Engineer: The target is the flagellar biosynthesis protein FlhA from Gammaproteobacteria: MRVALGRAIVQQWFAGQETLNVMGLDAQLEQVLVQAMNGNGAMEPGLAETLMTQAQQALERHESSGEPPVLVVQHSLRAVLSRFLRRRLRHMSVLSQAEIPDDRTLRVTTVVGGR

The starting nanobody, numbered sequentially along its chain, is: QVQLQESGGGLVQAGGSLTLSCAVSGLSSDITAMGWFRQAPGKEREFVAAIIIILRSTYYTDSVKGRFTISRDNAKNTVFLQMNSLKPEDTAVYYCAASREFSFGRLRRQGGYDYWGQGTQVTVSS

Folding the sequences together gives this model.
């Protein structure tokens, strides 16, 4: 089911384009988020605010370049980040490997937490 | 300009282990995939292993599954290939490769990678 939903999301935003320009996470931010998920699952309020602020800023840069609101992350973060970010960024799609068709090329053009 | 430098090769007896390292320098923040290839004398360069950085997923050619492990150290911007249970047929020059974009259909092909290291020799004696 998630694979079929992921293919629909990719078709919606990218149609038949072979190259998908997506957002990714800064490596340091990703590491901190993974550690938070391995603990009790609670995100420290400072981290949560930083993540939302950085995601909003990255999304603004990404969309100002004409790119759709798609963030690609590792599997362990997809569901949690999707639910968290939708609180303020309702149109953002968060994908992982299961959602990405095998025949598409990915390129990271915007980094959340990087600038 | 992205630059790749392999290290860690050498001579080892069958059944032994080696760890190869690939140091990445230059503008590397948008690298999405890295891989290892190898080339035995008189043969074409063949796929060994790959890691897709933004997905944290790994892929291996069948002949090395269970024996080799690709990993990445974000702090040192280094990719590793841990090679265990080495066999004489693993003897080859090993190359590190990297790309700014990836597709699942091109991960196992040389054409899927933009940057290449100079190679490091691995020799496995019987």
């Amino acid at each position: 089911m998630r694979v079929a939903l992921g293919r629909a999301i990719v078709q919606q935003w990218f149609a038949g384009q072979e190259t998908l320009n997506v957002m990714g996470l800064d490596a340091q931010l990703e590491q901190v988020l993974v550690q938070a998920m391995n603990g009790n699952g609670a995100m420290e309020p400072g981290l949560a605010e930083t993540l939302m602020t950085q995601a909003q800023q990255a999304l603004e840069r990404h969309e100002s370049s004409g790119e759709p609101p798609v963030l690609v992350v590792q599997h362990s973060l997809r569901a949690v980040l999707s639910r968290f970010l939708r609180r303020r960024l309702r149109h953002m799609s968060v994908l992982s490997q299961a959602e990405i068709p095998d025949d598409r090329t990915l390129r990271v053009t915007t980094v959340v937490g990087g600038r | 300009q992205v630059q790749l430098q392999e290290s860690g090769g050498g001579l080892v007896q069958a059944g032994g282990s080696l760890t190869l390292s690939c140091a990445v320098s230059g503008l590397s923040s948008d690298i999405t995939a890295m891989g290892w290839f190898r080339q035995a004398p008189g043969k074409e360069r063949e796929f060994v292993a790959a890691i897709i950085i933004i997905l944290r997923s790994t892929y291996y050619t069948d002949s090395v599954k269970g024996r080799f492990t690709i990993s990445r150290d974000n702090a040192k911007n280094t990719v590793f290939l841990q090679m265990n249970s080495l066999k004489p047929e693993d003897t080859a020059v090993y190359y590190c490769a990297a790309s700014r974009e990836f597709s699942f259909g091109r991960l196992r092909r040389q054409g899927g990678y933009d940057y290449w290291g100079q190679g490091t020799q691995v020799t496995v004696s019987s």

Analyst: All structures and changes in binding here are computed, and none is confirmed by measurement.

Engineer: The first step swaps I54L in the binder's CDR2. What happens?

Analyst: It is an equally good predicted binder, so the starting design remains the baseline. Isoleucine rests against the target's V72 and V108 and makes a backbone hydrogen bond with Q74. Leucine, the same size but branched differently, keeps only V108. A new backbone bond between binder G105 and target D102 may offset the losses.

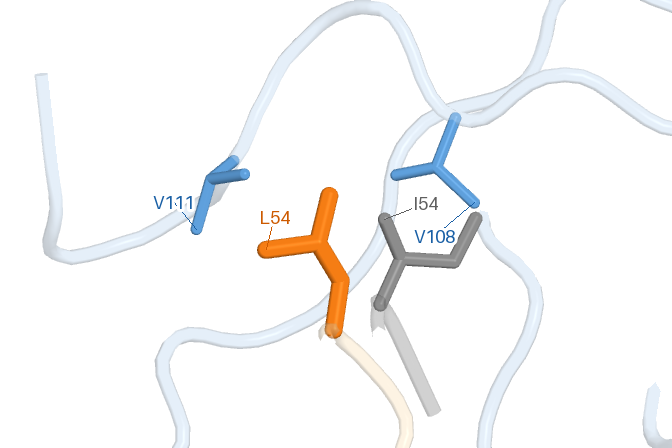
I54L near target V108 and V111, with the old binder laid onto the new pose, the old side chain gray, the new one orange and target residues blue. In every panel, a dashed line is a polar contact in that particular model; the text follows the consensus of the predictions, so the two can differ.

Engineer: What about F102W, in CDR3?

Analyst: That gives a poorer predicted binder. Both residues lie against the target's L106 and hydrogen-bond to its backbone, and tryptophan also reaches target I100. However, binder L55 loses I100, and binder S103 loses target T105. The larger ring may be gaining its contact at its neighbours' expense.

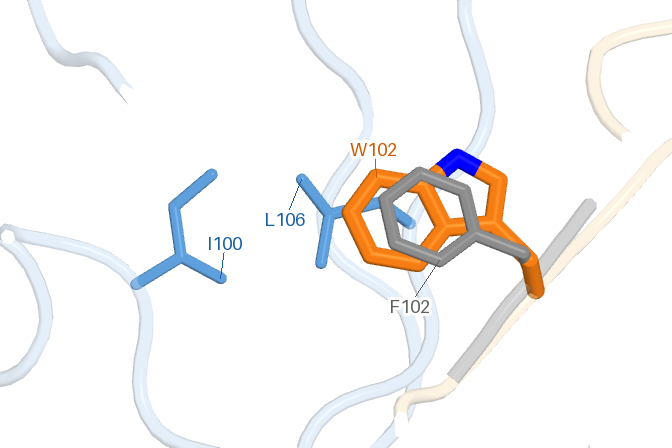
F102W with target I100 and L106.

Engineer: And R100S, in the same loop?

Analyst: Predicted binding is essentially unchanged, and the baseline stays. Arginine only grazes the target's L106 and R107, and serine is similarly peripheral. Removing a positive charge near R107 could help, but binder E101 also loses its salt bridge to that residue, so the effects may cancel.

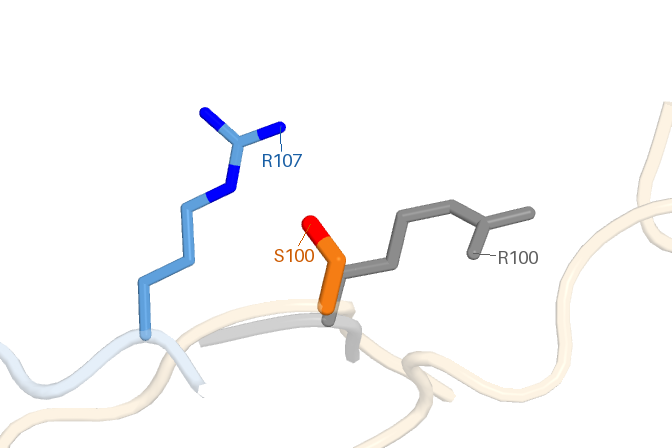
R100S with target R107.

Engineer: How does G105A in CDR3 fare?

Analyst: It is a far better predicted binder and becomes the baseline. Glycine hardly meets the target's D102, whereas alanine forms a backbone hydrogen bond with it, as binder F104 now does too. Alanine permits fewer backbone conformations than glycine, so it plausibly holds the loop in a shape suited to this pairing.

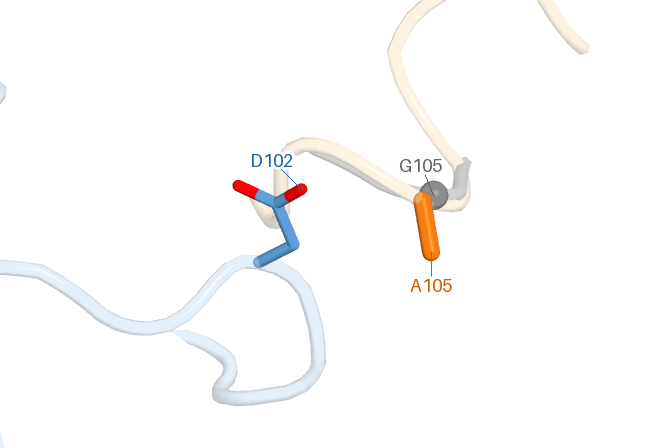
G105A with target D102.

Engineer: Next, Y59F in CDR2 together with E101G and F102N in CDR3?

Analyst: The combination is a far poorer predicted binder, and it cannot be placed reliably on the target. In the baseline, Y59 hydrogen-bonds to target Q97, E101 forms a salt bridge with target R107, and F102 covers target L106. The swaps remove a hydroxyl, a charge and a hydrophobic ring at once, so I can't apportion the damage.

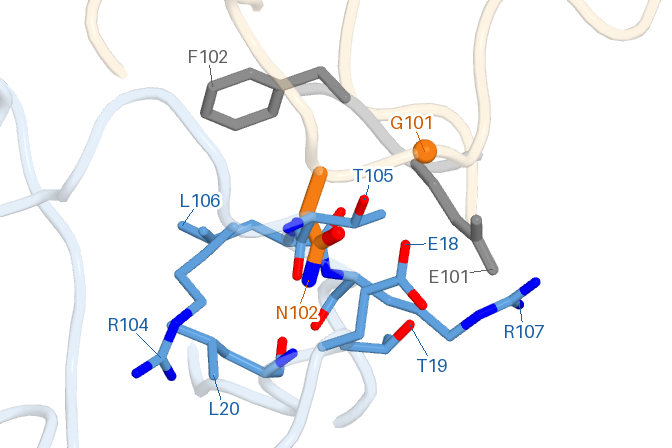
F102N and E101G, with the variant laid onto the earlier design's pose, beside target T19, T105, L106, R107 and nearby residues.

Engineer: Back in CDR2, what does I54F do?

Analyst: It makes a better predicted binder and joins G105A in the baseline. Isoleucine's contacts with target V72 and Q74 give way to a ring lying against G24, V108 and V111. These strand residues offer a nonpolar surface, with room where glycine lacks a side chain, and phenylalanine probably covers it more fully.

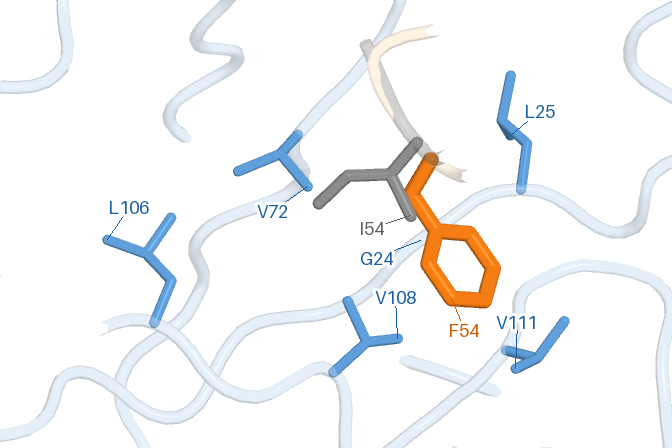
I54F with target G24, L25, V72, L106, V108 and V111.

Engineer: What comes of S28D in CDR1?

Analyst: It is neither a better nor a poorer predicted binder, and it isn't kept. Neither serine nor aspartate makes a lasting contact with the target, so the new charge has no partner in this pose. Elsewhere, binder R106 loses a hydrogen bond to target T105 without evident cost.

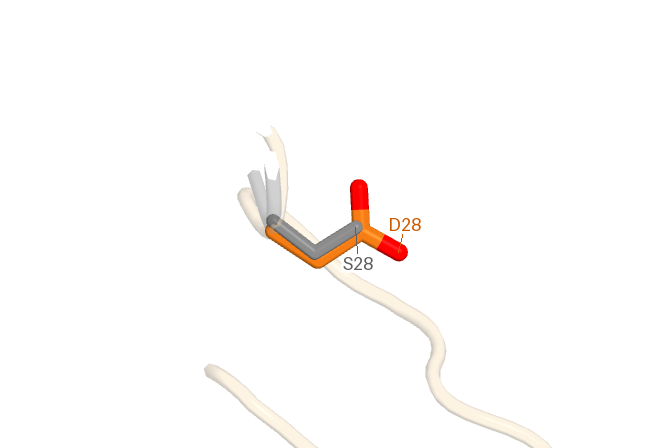
S28D, with no target residue close enough to be drawn.

Engineer: And T32S, also in CDR1?

Analyst: A poorer predicted binder results. Threonine sits against the target's V108, while serine, lacking its methyl group, only brushes it. Binder F54 also loses target G24, and binder L55 moves from S96 and I100 toward V72 and V73. The methyl may help seat the binder on this nonpolar patch.

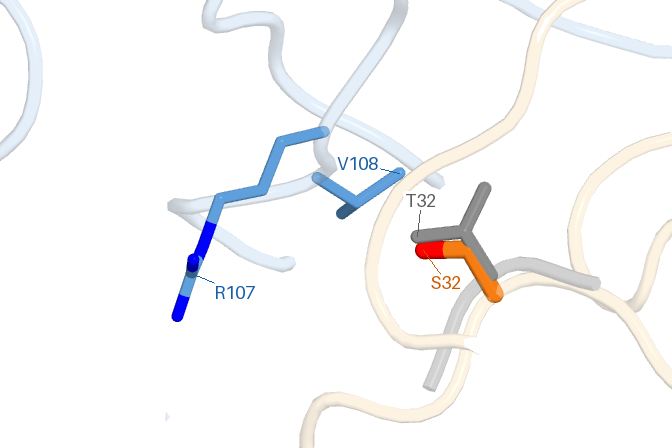
T32S with target R107 and V108.

Engineer: What does S103Q do in CDR3?

Analyst: This variant is a poorer predicted binder. Serine lies against the target's T105, while the longer glutamine hydrogen-bonds to T105 and reaches D103. Meanwhile, binder R106 loses its own bond to T105, and binder L55 loses I100. Fixing a flexible side chain in place may cost more than the exchanged bond returns, though the contacts don't settle it.

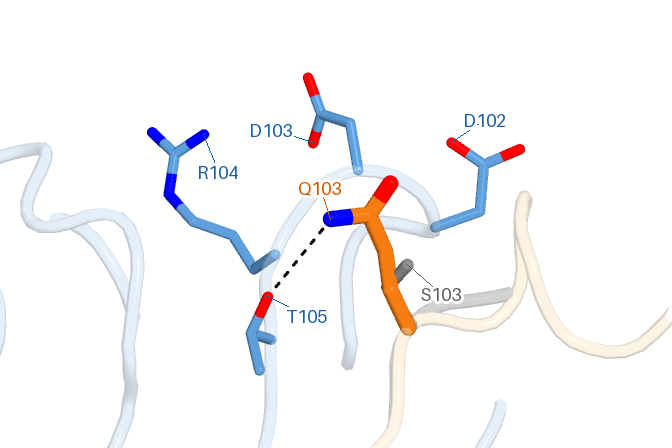
S103Q with target D102, D103, R104 and T105.

Engineer: Suppose S29I and T32S in CDR1 are combined with R109S in CDR3?

Analyst: Together they make a poorer predicted binder. Binder positions 29 and 109 have no stable target contact before or after. S32 again loosens its hold on target V108, and binder F54 and L55 change contacts just as with T32S alone. That makes T32S the likely cause, leaving the value of the other swaps open.

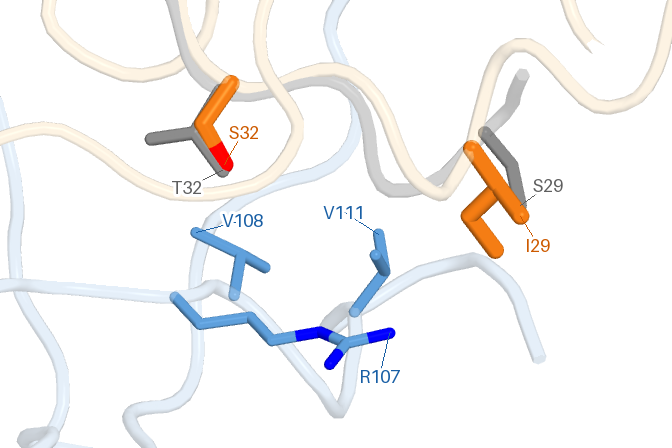
T32S and S29I with target R107, V108 and V111.

Engineer: How about L55I in CDR2?

Analyst: Isoleucine there yields a poorer predicted binder. Leucine reaches the target's S96, Q97 and I100, whereas isoleucine settles against V72 and V73. On either side, binder F54 loses target G24 and binder R56 loses target Q74. Branching closer to the backbone may disturb how this stretch of loop sits.

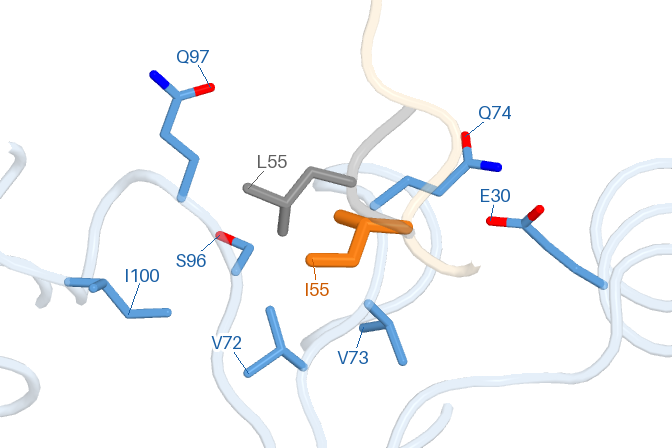
L55I with target V72, V73, S96, Q97, I100 and nearby residues.

Engineer: What happens with R100D in CDR3?

Analyst: It is a poorer predicted binder. Arginine only skims the target's L106, R107 and V108, while aspartate forms a salt bridge with R107. Binder F54 and L55 gain contacts too, so the contacts don't explain the outcome. Since serine is tolerated here, the trouble may be specific to aspartate, perhaps its charge beside binder E101.

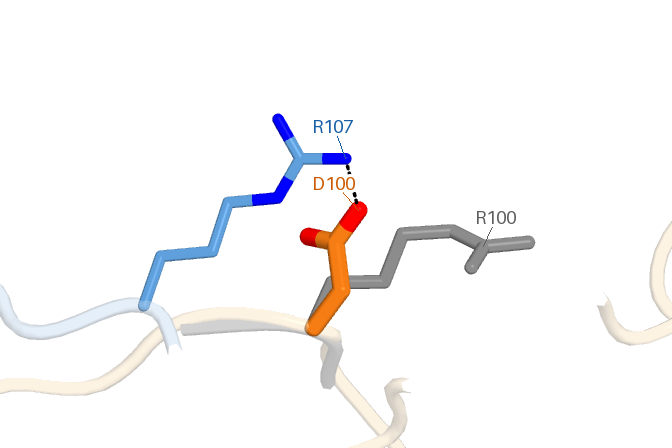
R100D with target R107.

Engineer: And F104W, further along that loop?

Analyst: The swap leaves a poorer predicted binder. Phenylalanine nestles among the target's Q97, I100 and D102 and makes a backbone hydrogen bond with D102. Tryptophan still touches Q97 and D102 but loses both I100 and the bond. Its bulk probably pushes the backbone out of position.

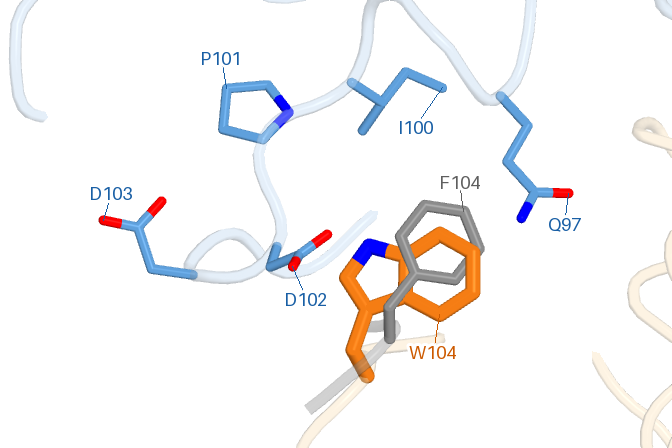
F104W with target Q97, I100, P101, D102 and D103.

Engineer: What is the effect of R56T in CDR2?

Analyst: The design becomes a poorer predicted binder. Arginine stretches along the target's Q74 and E30, forming a salt bridge with the latter. Short, neutral threonine manages only a hydrogen bond to E30, and binder F54 loses target G24. A new salt bridge from binder D30 to target R107 apparently cannot compensate.

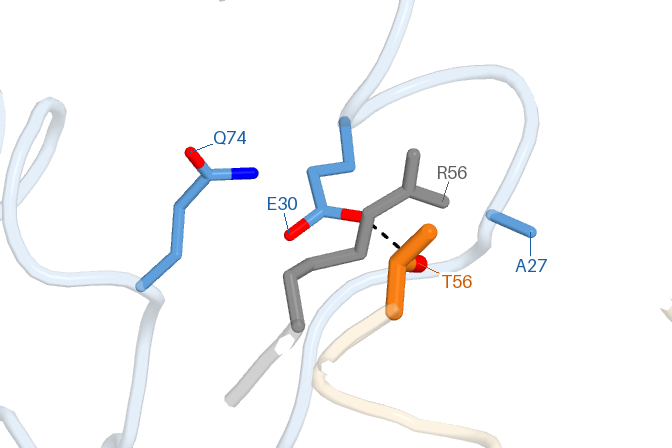
R56T with target A27, E30 and Q74.

Engineer: What about S28D and S29I in CDR1, with R109S in CDR3?

Analyst: This set is a better predicted binder, and all three enter the baseline. Binder position 28, previously unengaged, now forms a salt bridge with the target's R115, while positions 29 and 109 still have no lasting contact. Binder I31 gains target V108, and binder F54 and L55 gain V72, although L55 leaves S96 and I100 and framework N74 leaves target A27.

S28D alone makes no difference, and the other two have appeared only alongside T32S. They may help bring D28 within reach of R115, but no single swap can take the credit.

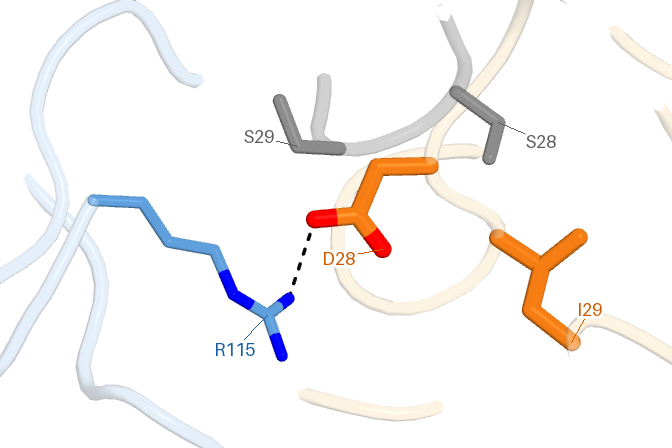
S28D and S29I with target R115.

Engineer: From there, what does F54L do in CDR2?

Analyst: It produces a far poorer predicted binder. Phenylalanine spans the target's G24, V72 and V108, but leucine only grazes V108 and V111. The binder shifts, with its I31 losing V108 and its L55 losing V72 and V73. Leucine matches isoleucine in the starting design, yet neither matches phenylalanine, which suggests the broad ring anchors the surrounding contacts.

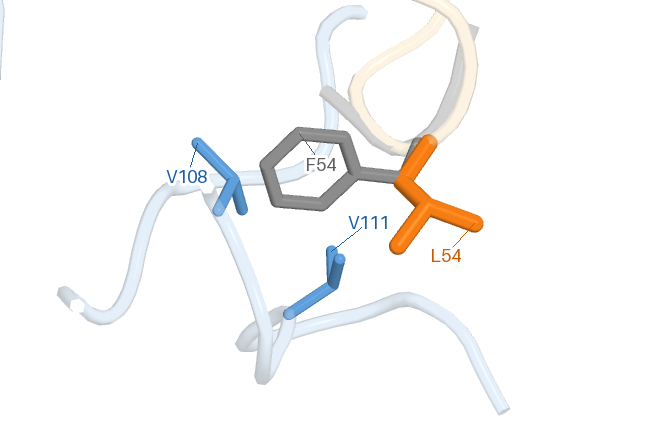
F54L near target V108 and V111, with the old binder laid onto the new pose.

Engineer: And D30A and I31V in CDR1, with R56Y in CDR2?

Analyst: That combination is a poorer predicted binder. Binder position 30 loses a faint contact with target A27, and V31 still touches target V108. Tyrosine at 56 lies along the target's E30, Q31 and Q74 and hydrogen-bonds to the backbone of A27, but cannot form the salt bridge with E30. Losing that charge would fit the R56T result, though this step doesn't isolate it.

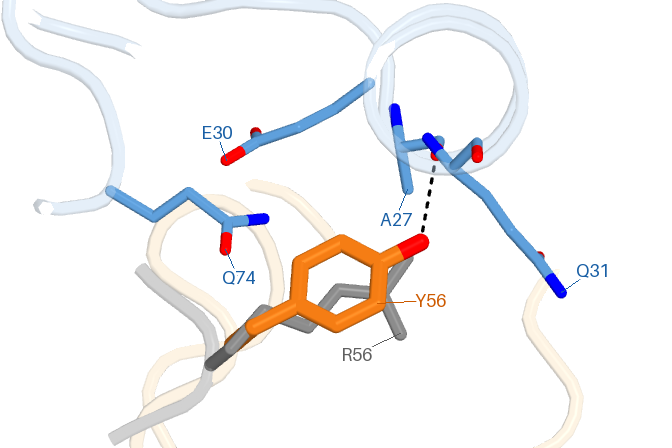
R56Y with target A27, E30, Q31 and Q74.

Engineer: Which design comes out best overall?

Analyst: The one carrying S28D, S29I, I54F, G105A and R109S. It is a far better predicted binder than the start, with a confidently modelled interface.

Its sequence is: QVQLQESGGGLVQAGGSLTLSCAVSGLDIDITAMGWFRQAPGKEREFVAAIIIFLRSTYYTDSVKGRFTISRDNAKNTVFLQMNSLKPEDTAVYYCAASREFSFARLRSQGGYDYWGQGTQVTVSS

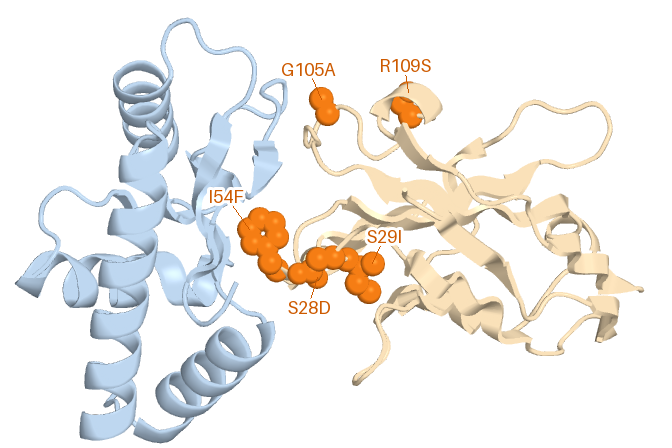
The whole final complex, with the target pale blue, the binder pale orange and side chains that differ from the start as orange spheres.

Engineer: So what does this target want from a binder?

Analyst: The predictions favor nonpolar cover for the target's strands around G24, V72 and V108. That means phenylalanine at binder position 54, supported by leucine at 55 and isoleucine at 31, with threonine preferred to serine at 32. In CDR3, they favor backbone pairing with target L106 and D102, using phenylalanines at binder positions 102 and 104, a small serine at 103 and alanine at 105.

Around these, the favored design pairs binder R56 with target E30, binder E101 with target R107 and binder Y59 with target Q97, though the last two pairings are not tested alone. Binder D28 reaches target R115 only when S29I and R109S accompany it.

The predictions disfavor tryptophan at binder position 102 or 104, glutamine at 103, leucine in place of the ring at 54, isoleucine at 55, loss of the arginine at 56, and aspartate at 100. An extra salt bridge or hydrogen bond is not enough by itself to improve predicted binding.